Engineer: The site on this Rieske domain-containing protein from Canalipalpata features a loop tryptophan, right beside a histidine. The binder is a nanobody, and numbering runs sequentially along each chain.

The target sequence is: MATEQWQHIGSEETLKTKPCNRLHAEDDKRYDLVLVYVRGQFYAMEAWCSHAGGPLFKGDIEDFNGRPHIQCPWHGYLFDAETGKNQLGIKQEMFPTKVENGQVYVQYRCALCTSPFPKS

The starting nanobody is: EVQLVESGGGLVQAGGSLRLSCVASGITISDDRLAWYRQPPGNERDWVATIYDDRTHYADSVKGRFTVSRDNAKNTLYLQMNSLEPEDTATYYCWDLDYDIWGQGTLVTVSS

How do they meet?

Analyst: The structures and every shift in binding are computed, with no measurement to confirm them. That tryptophan, target W74, hydrogen-bonds to the binder's framework Y37 and lies against framework W47 and CDR2 T50. CDR3 meets target R22, K29, W48, P55, K58, W74 and K119, while CDR1 reaches W48 and K119. Each candidate is compared with the reference, the best design so far.

Engineer: What does L97M do in the binder's CDR3?

Analyst: It is predicted to strengthen binding and becomes the reference. Like leucine, methionine rests against target W48, P55 and W74, with its backbone hydrogen-bonded to R22. Elsewhere, binder I27 gains contact with target K119, and binder Y58 gains a backbone hydrogen bond to target H75. The flexible, unbranched chain may settle more easily among these rings.

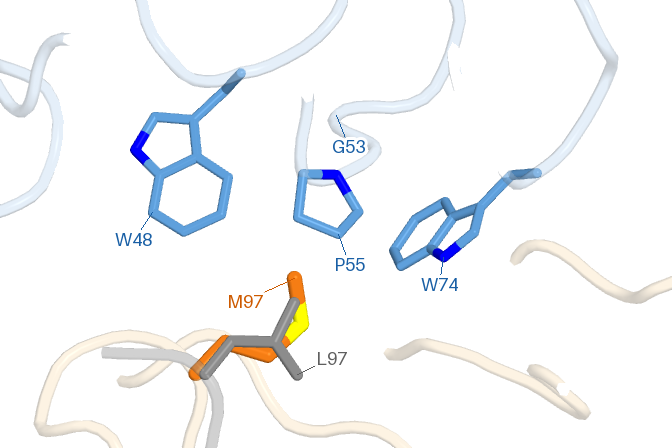
L97M is shown with target W48, G53, P55 and W74, the old side chain in gray, the new in orange and the target's residues in blue. Throughout, dashed lines are the polar contacts of just the one model drawn; some don't hold up in repeat predictions, and the text doesn't count them.

Engineer: What about T28Q and D32K in CDR1, with M97F and Y99D in CDR3?

Analyst: Together they are predicted to weaken binding greatly. The candidate has no reliable placement, so its contacts are unknown. In the reference, binder T28, D32 and Y99 all engage target K119, D32 through a salt bridge. Reversing that charge could repel the lysine, and phenylalanine could crowd position 97, but no single mutation can be blamed.

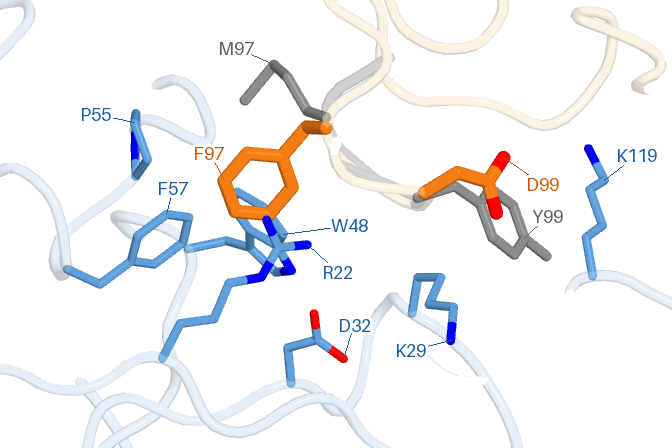
M97F and Y99D are overlaid on the reference pose, near target R22, K29, W48, P55 and K119.

Engineer: And the binder's D32E alone?

Analyst: Binding is predicted to weaken, so D32 stays. Glutamate loses the salt bridge to target K119 and finds no steady partner. Binder I27 and T28 also lose K119, and binder D98 loses its backbone hydrogen bond to target R22. The charge is unchanged, which suggests that side-chain length matters.

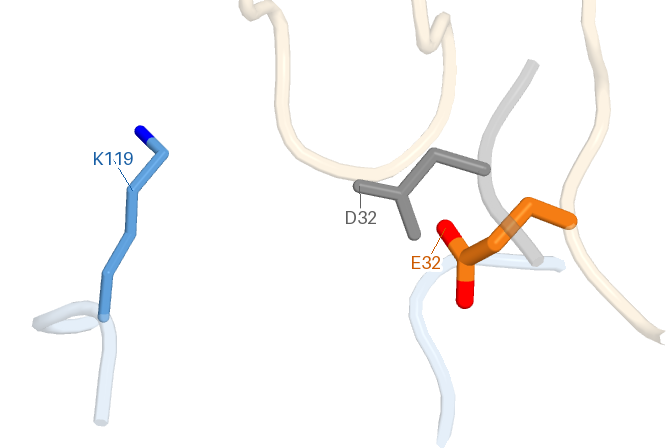
D32E appears beside target K119.

Engineer: How does H57A in CDR2 fare?

Analyst: Predicted binding is about the same, and the reference keeps H57. Histidine lies against target A52, whereas alanine makes no lasting contact. That contact therefore seems to contribute little.

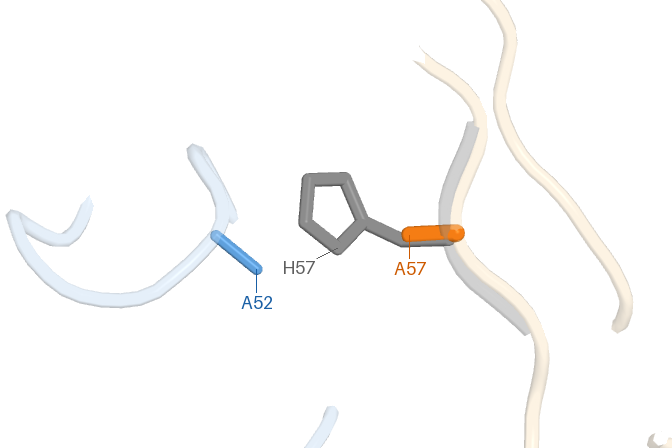
H57A is drawn with target A52.

Engineer: What follows from D98S in CDR3?

Analyst: This mutation is predicted to strengthen binding and is carried forward. Both residues touch target K29 and hydrogen-bond to R22 through the backbone, so the contacts don't explain the gain. A small neutral side chain may cost less to shield from water than an aspartate that forms no salt bridge.

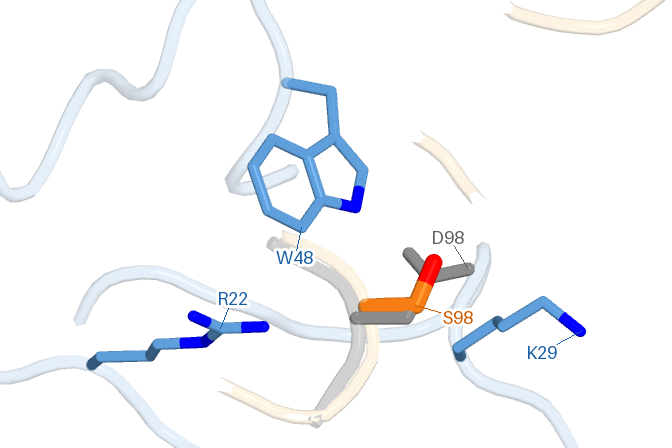
D98S is shown among target R22, K29 and W48.

Engineer: Does T28P in CDR1 make a difference?

Analyst: It leaves predicted binding essentially unchanged and is not kept. Proline preserves the backbone hydrogen bond to target K119 and also leans against that lysine. An added contact need not bring a net benefit.

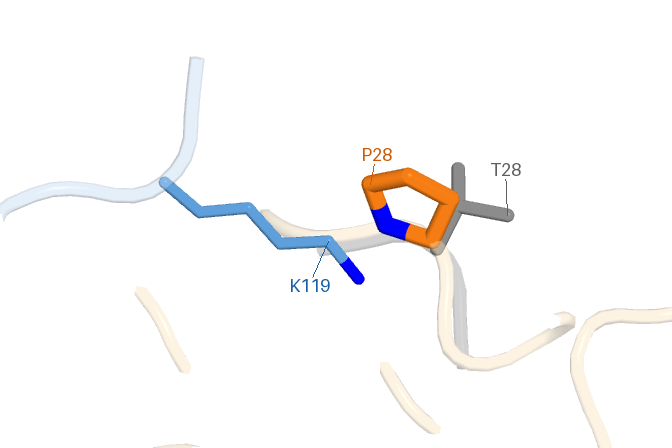
T28P is pictured next to target K119.

Engineer: What about Y52W, D53E and R55K in CDR2, plus Y99Q in CDR3?

Analyst: The set is predicted to strengthen binding, and all four enter the reference. W52 rests against target R30, which tyrosine only grazes, and E53 brushes R30 where aspartate has no steady contact. K55 gives up arginine's faint touch on target H51. Q99 retains the contacts with target K29 and K119, although binder I27 loses K119. A broad indole ring suits an arginine neighbor, so W52 is a plausible contributor, but its effect is not isolated.

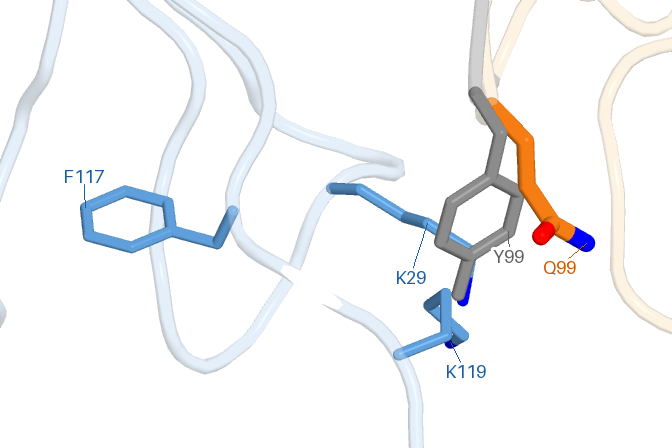
Y99Q is shown with target K29, F117 and K119.

Engineer: How does the binder respond to D100E in CDR3?

Analyst: Its binding is predicted to weaken sharply, so D100 remains. Aspartate only skims target R22 and H24, yet the glutamate candidate has no dependable pose. Such light contacts don't account for the loss, though the shorter side chain might help CDR3 hold its shape.

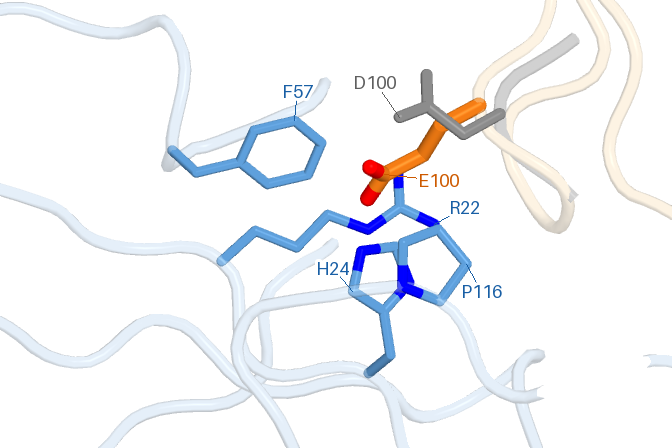
D100E is superimposed on the reference pose beside target R22, H24, F57 and P116.

Engineer: And W95F, in the same loop?

Analyst: A large weakening is predicted, and W95 stays. The tryptophan spans target P55, F57 and K58, while the phenylalanine candidate cannot be placed with confidence. The smaller ring probably cannot cover the same surface of proline, aromatic ring and lysine side chain.

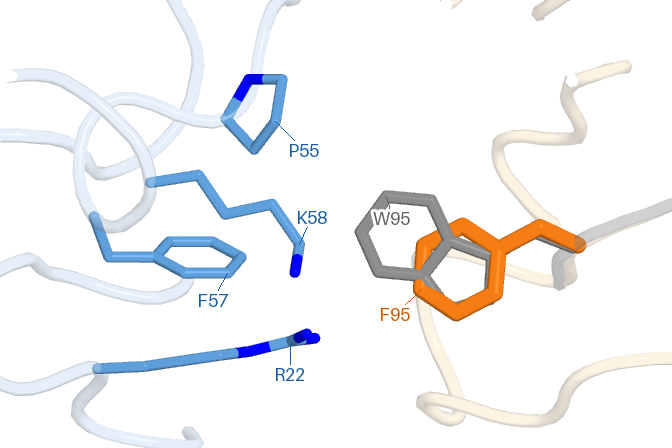
W95F is laid onto the reference pose with target R22, P55, F57 and K58.

Engineer: What happens with Y58V in CDR2?

Analyst: Predicted binding holds about level, and the reference retains Y58. Its backbone hydrogen bond to target H75 gives way to a glancing contact with valine. Neither that bond nor the aromatic ring appears essential.

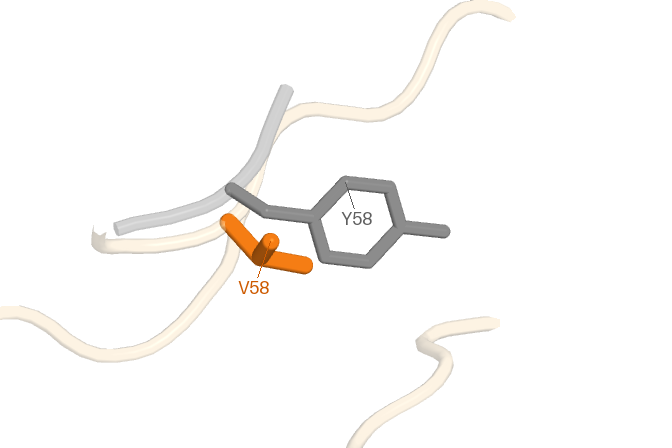
Y58V is shown with no target residue close enough to be drawn.

Engineer: Next to it, what does H57F do?

Analyst: It is predicted to weaken binding and is set aside. Phenylalanine meets target A52 just as histidine does, so the contacts offer no explanation. Since alanine is tolerated, a poor fit of the larger, nonpolar ring seems likelier than a need for histidine itself.

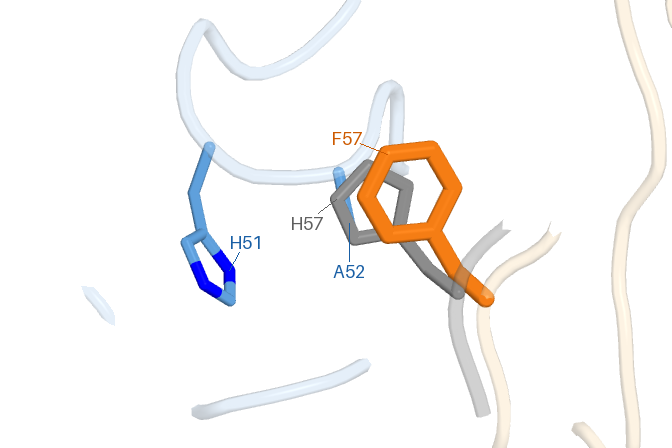
H57F appears with target H51 and A52.

Engineer: Suppose W52Y, E53D, M97L and Q99Y restore those binder positions to their starting residues?

Analyst: That is predicted to weaken binding, so the reference stands. Y52 only grazes target R30, and D53 loses its light touch there. Y99 keeps target K29 and K119. L97 keeps R22, W48 and W74 and adds P55, which M97 no longer touches in this reference. Binder I27 and T28 regain target K119, and binder R33 hydrogen-bonds to the backbone of target G53. These gains apparently don't make up for what is lost, consistent with the earlier preference for methionine at 97.

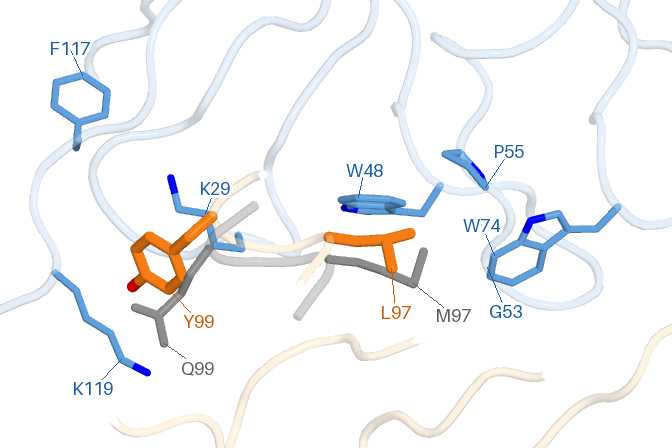
M97L and Q99Y are shown with target residues including K29, W48, P55, W74 and K119.

Engineer: What of W52M and Y58Q in CDR2, combined with M97Y and Q99D in CDR3?

Analyst: Binding is predicted to weaken severely, and none is kept. No trustworthy pose shows what becomes of the reference's contacts, such as binder W52 with target R30 or binder M97 with target W48 and W74. This candidate shares an aromatic at 97 and aspartate at 99 with the earlier set containing D32K. Both features are suspect, but neither is seen alone.

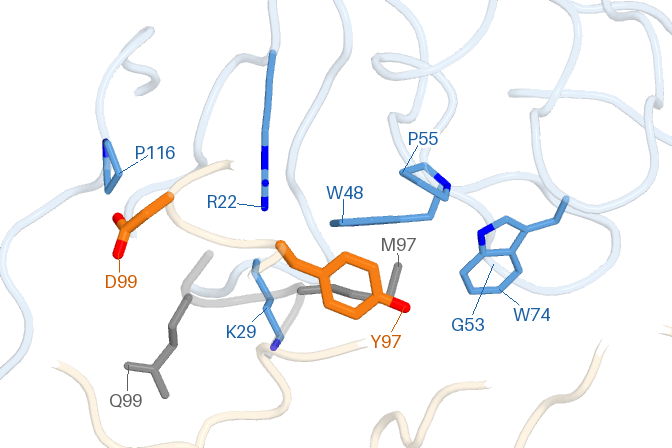
M97Y and Q99D are drawn among target R22, K29, W48, P55 and W74.

Engineer: How about R33D in CDR1?

Analyst: It is predicted to weaken binding greatly, so R33 stays. Arginine lies against target W48, while the aspartate candidate has no well-defined placement. A long, positive side chain suits a tryptophan's electron-rich ring, and a short, negative one probably cannot replace it, even with target lysine and arginine nearby.

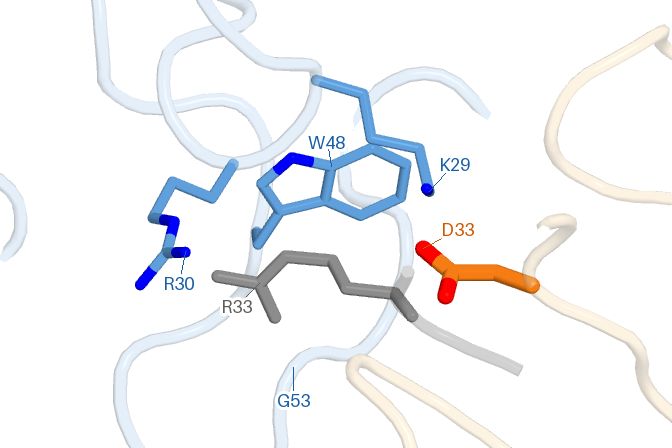
R33D is overlaid on the reference pose near target K29, R30, W48 and G53.

Engineer: What does H57Q give in CDR2?

Analyst: Much weaker predicted binding, and the reference is unchanged. Glutamine still touches target A52, so the contacts leave this unexplained. With alanine neutral and both phenylalanine and glutamine unfavorable, polarity alone is no guide here.

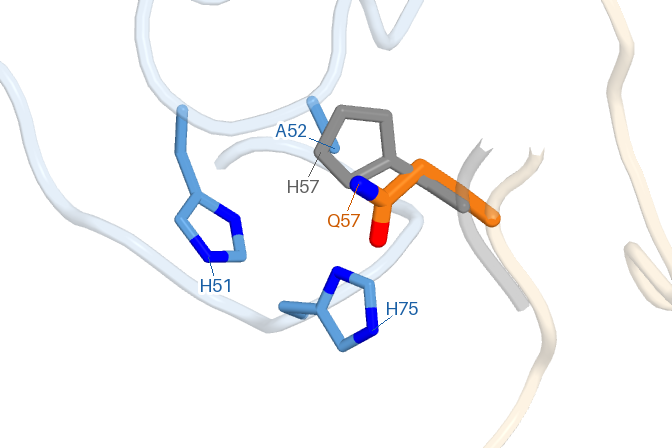
H57Q is shown beside target H51, A52 and H75.

Engineer: And M97I in CDR3?

Analyst: This candidate is predicted to weaken binding sharply, and M97 remains. Methionine lies against target W48 and W74 with a backbone hydrogen bond to R22, whereas isoleucine yields no reliable pose. Branching next to the backbone may crowd the site or disturb that bond. That would fit unbranched methionine faring best, with leucine, branched farther out, behind it.

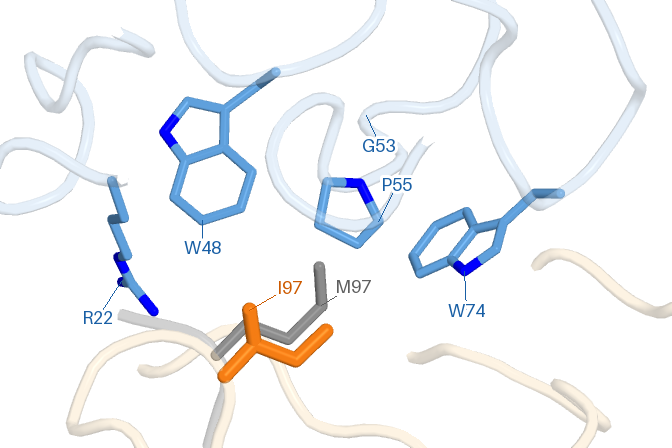
M97I is placed on the reference pose among target R22, W48, G53, P55 and W74.

Engineer: What about H57Y in CDR2 with M97L, S98A and Q99Y in CDR3?

Analyst: The prediction is a large weakening, and the set is dropped. Its pose is too uncertain to tell whether binder position 57 still meets target A52, or positions 97 and 98 still bond to target R22. Tyrosine resembles the unfavorable phenylalanine at 57, and leucine trails methionine at 97, but the individual effects cannot be separated.

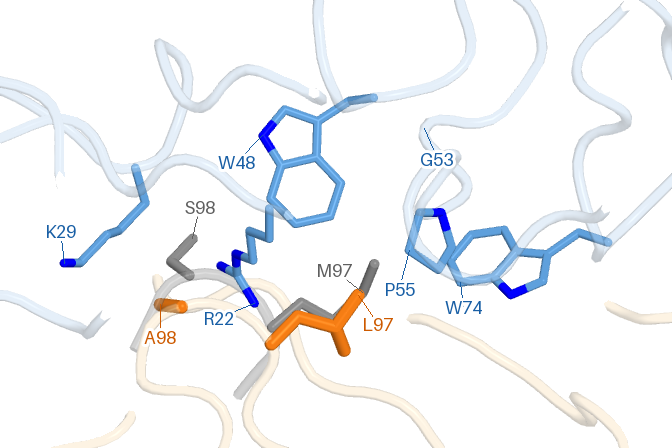
M97L and S98A are superimposed on the reference pose with target R22, K29, W48, P55 and W74.

Engineer: Which design comes out best overall?

Analyst: The one carrying L97M, D98S, Y52W, D53E, R55K and Y99Q. It is predicted to bind far more strongly than the start, with a confidently modelled interface.

Its sequence is: EVQLVESGGGLVQAGGSLRLSCVASGITISDDRLAWYRQPPGNERDWVATIWEDKTHYADSVKGRFTVSRDNAKNTLYLQMNSLEPEDTATYYCWDMSQDIWGQGTLVTVSS

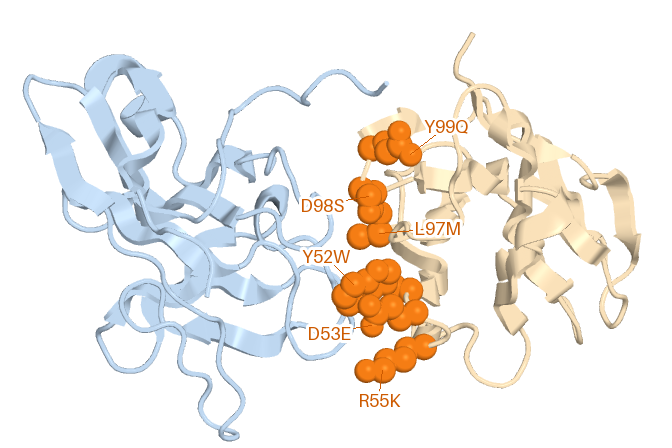
The final complex shows the target in pale blue and the binder in pale orange, with side chains that differ from the start as orange spheres.

Engineer: So what does this target want from a binder?

Analyst: The predictions favor close cover of its tryptophans and their neighbors. Binder Y37, W47 and T50 surround target W74, although no mutation probes them. Binder position 33 favors arginine against target W48, 95 favors a broad tryptophan across target P55, F57 and K58, and 97 favors unbranched methionine against both tryptophans.

The target's basic residues take varied partners. Target R22 bonds to the backbone at binder 97 and 98, where serine at 98 is preferred to aspartate. Binder 32 favors a short acid, whose salt bridge is with target K29 in the final design rather than K119. Binder W52 on target R30 and Q99 on target K29 and K119 are favored only as part of a set.

Binder positions 28 and 58 tolerate proline and valine respectively, and 57 accepts histidine or alanine. The predictions argue against phenylalanine or glutamine at 57, glutamate at 32 or 100, aspartate at 33, a smaller ring at 95 and isoleucine at 97. Less certainly, they also disfavor pairing an aromatic at 97 with aspartate at 99.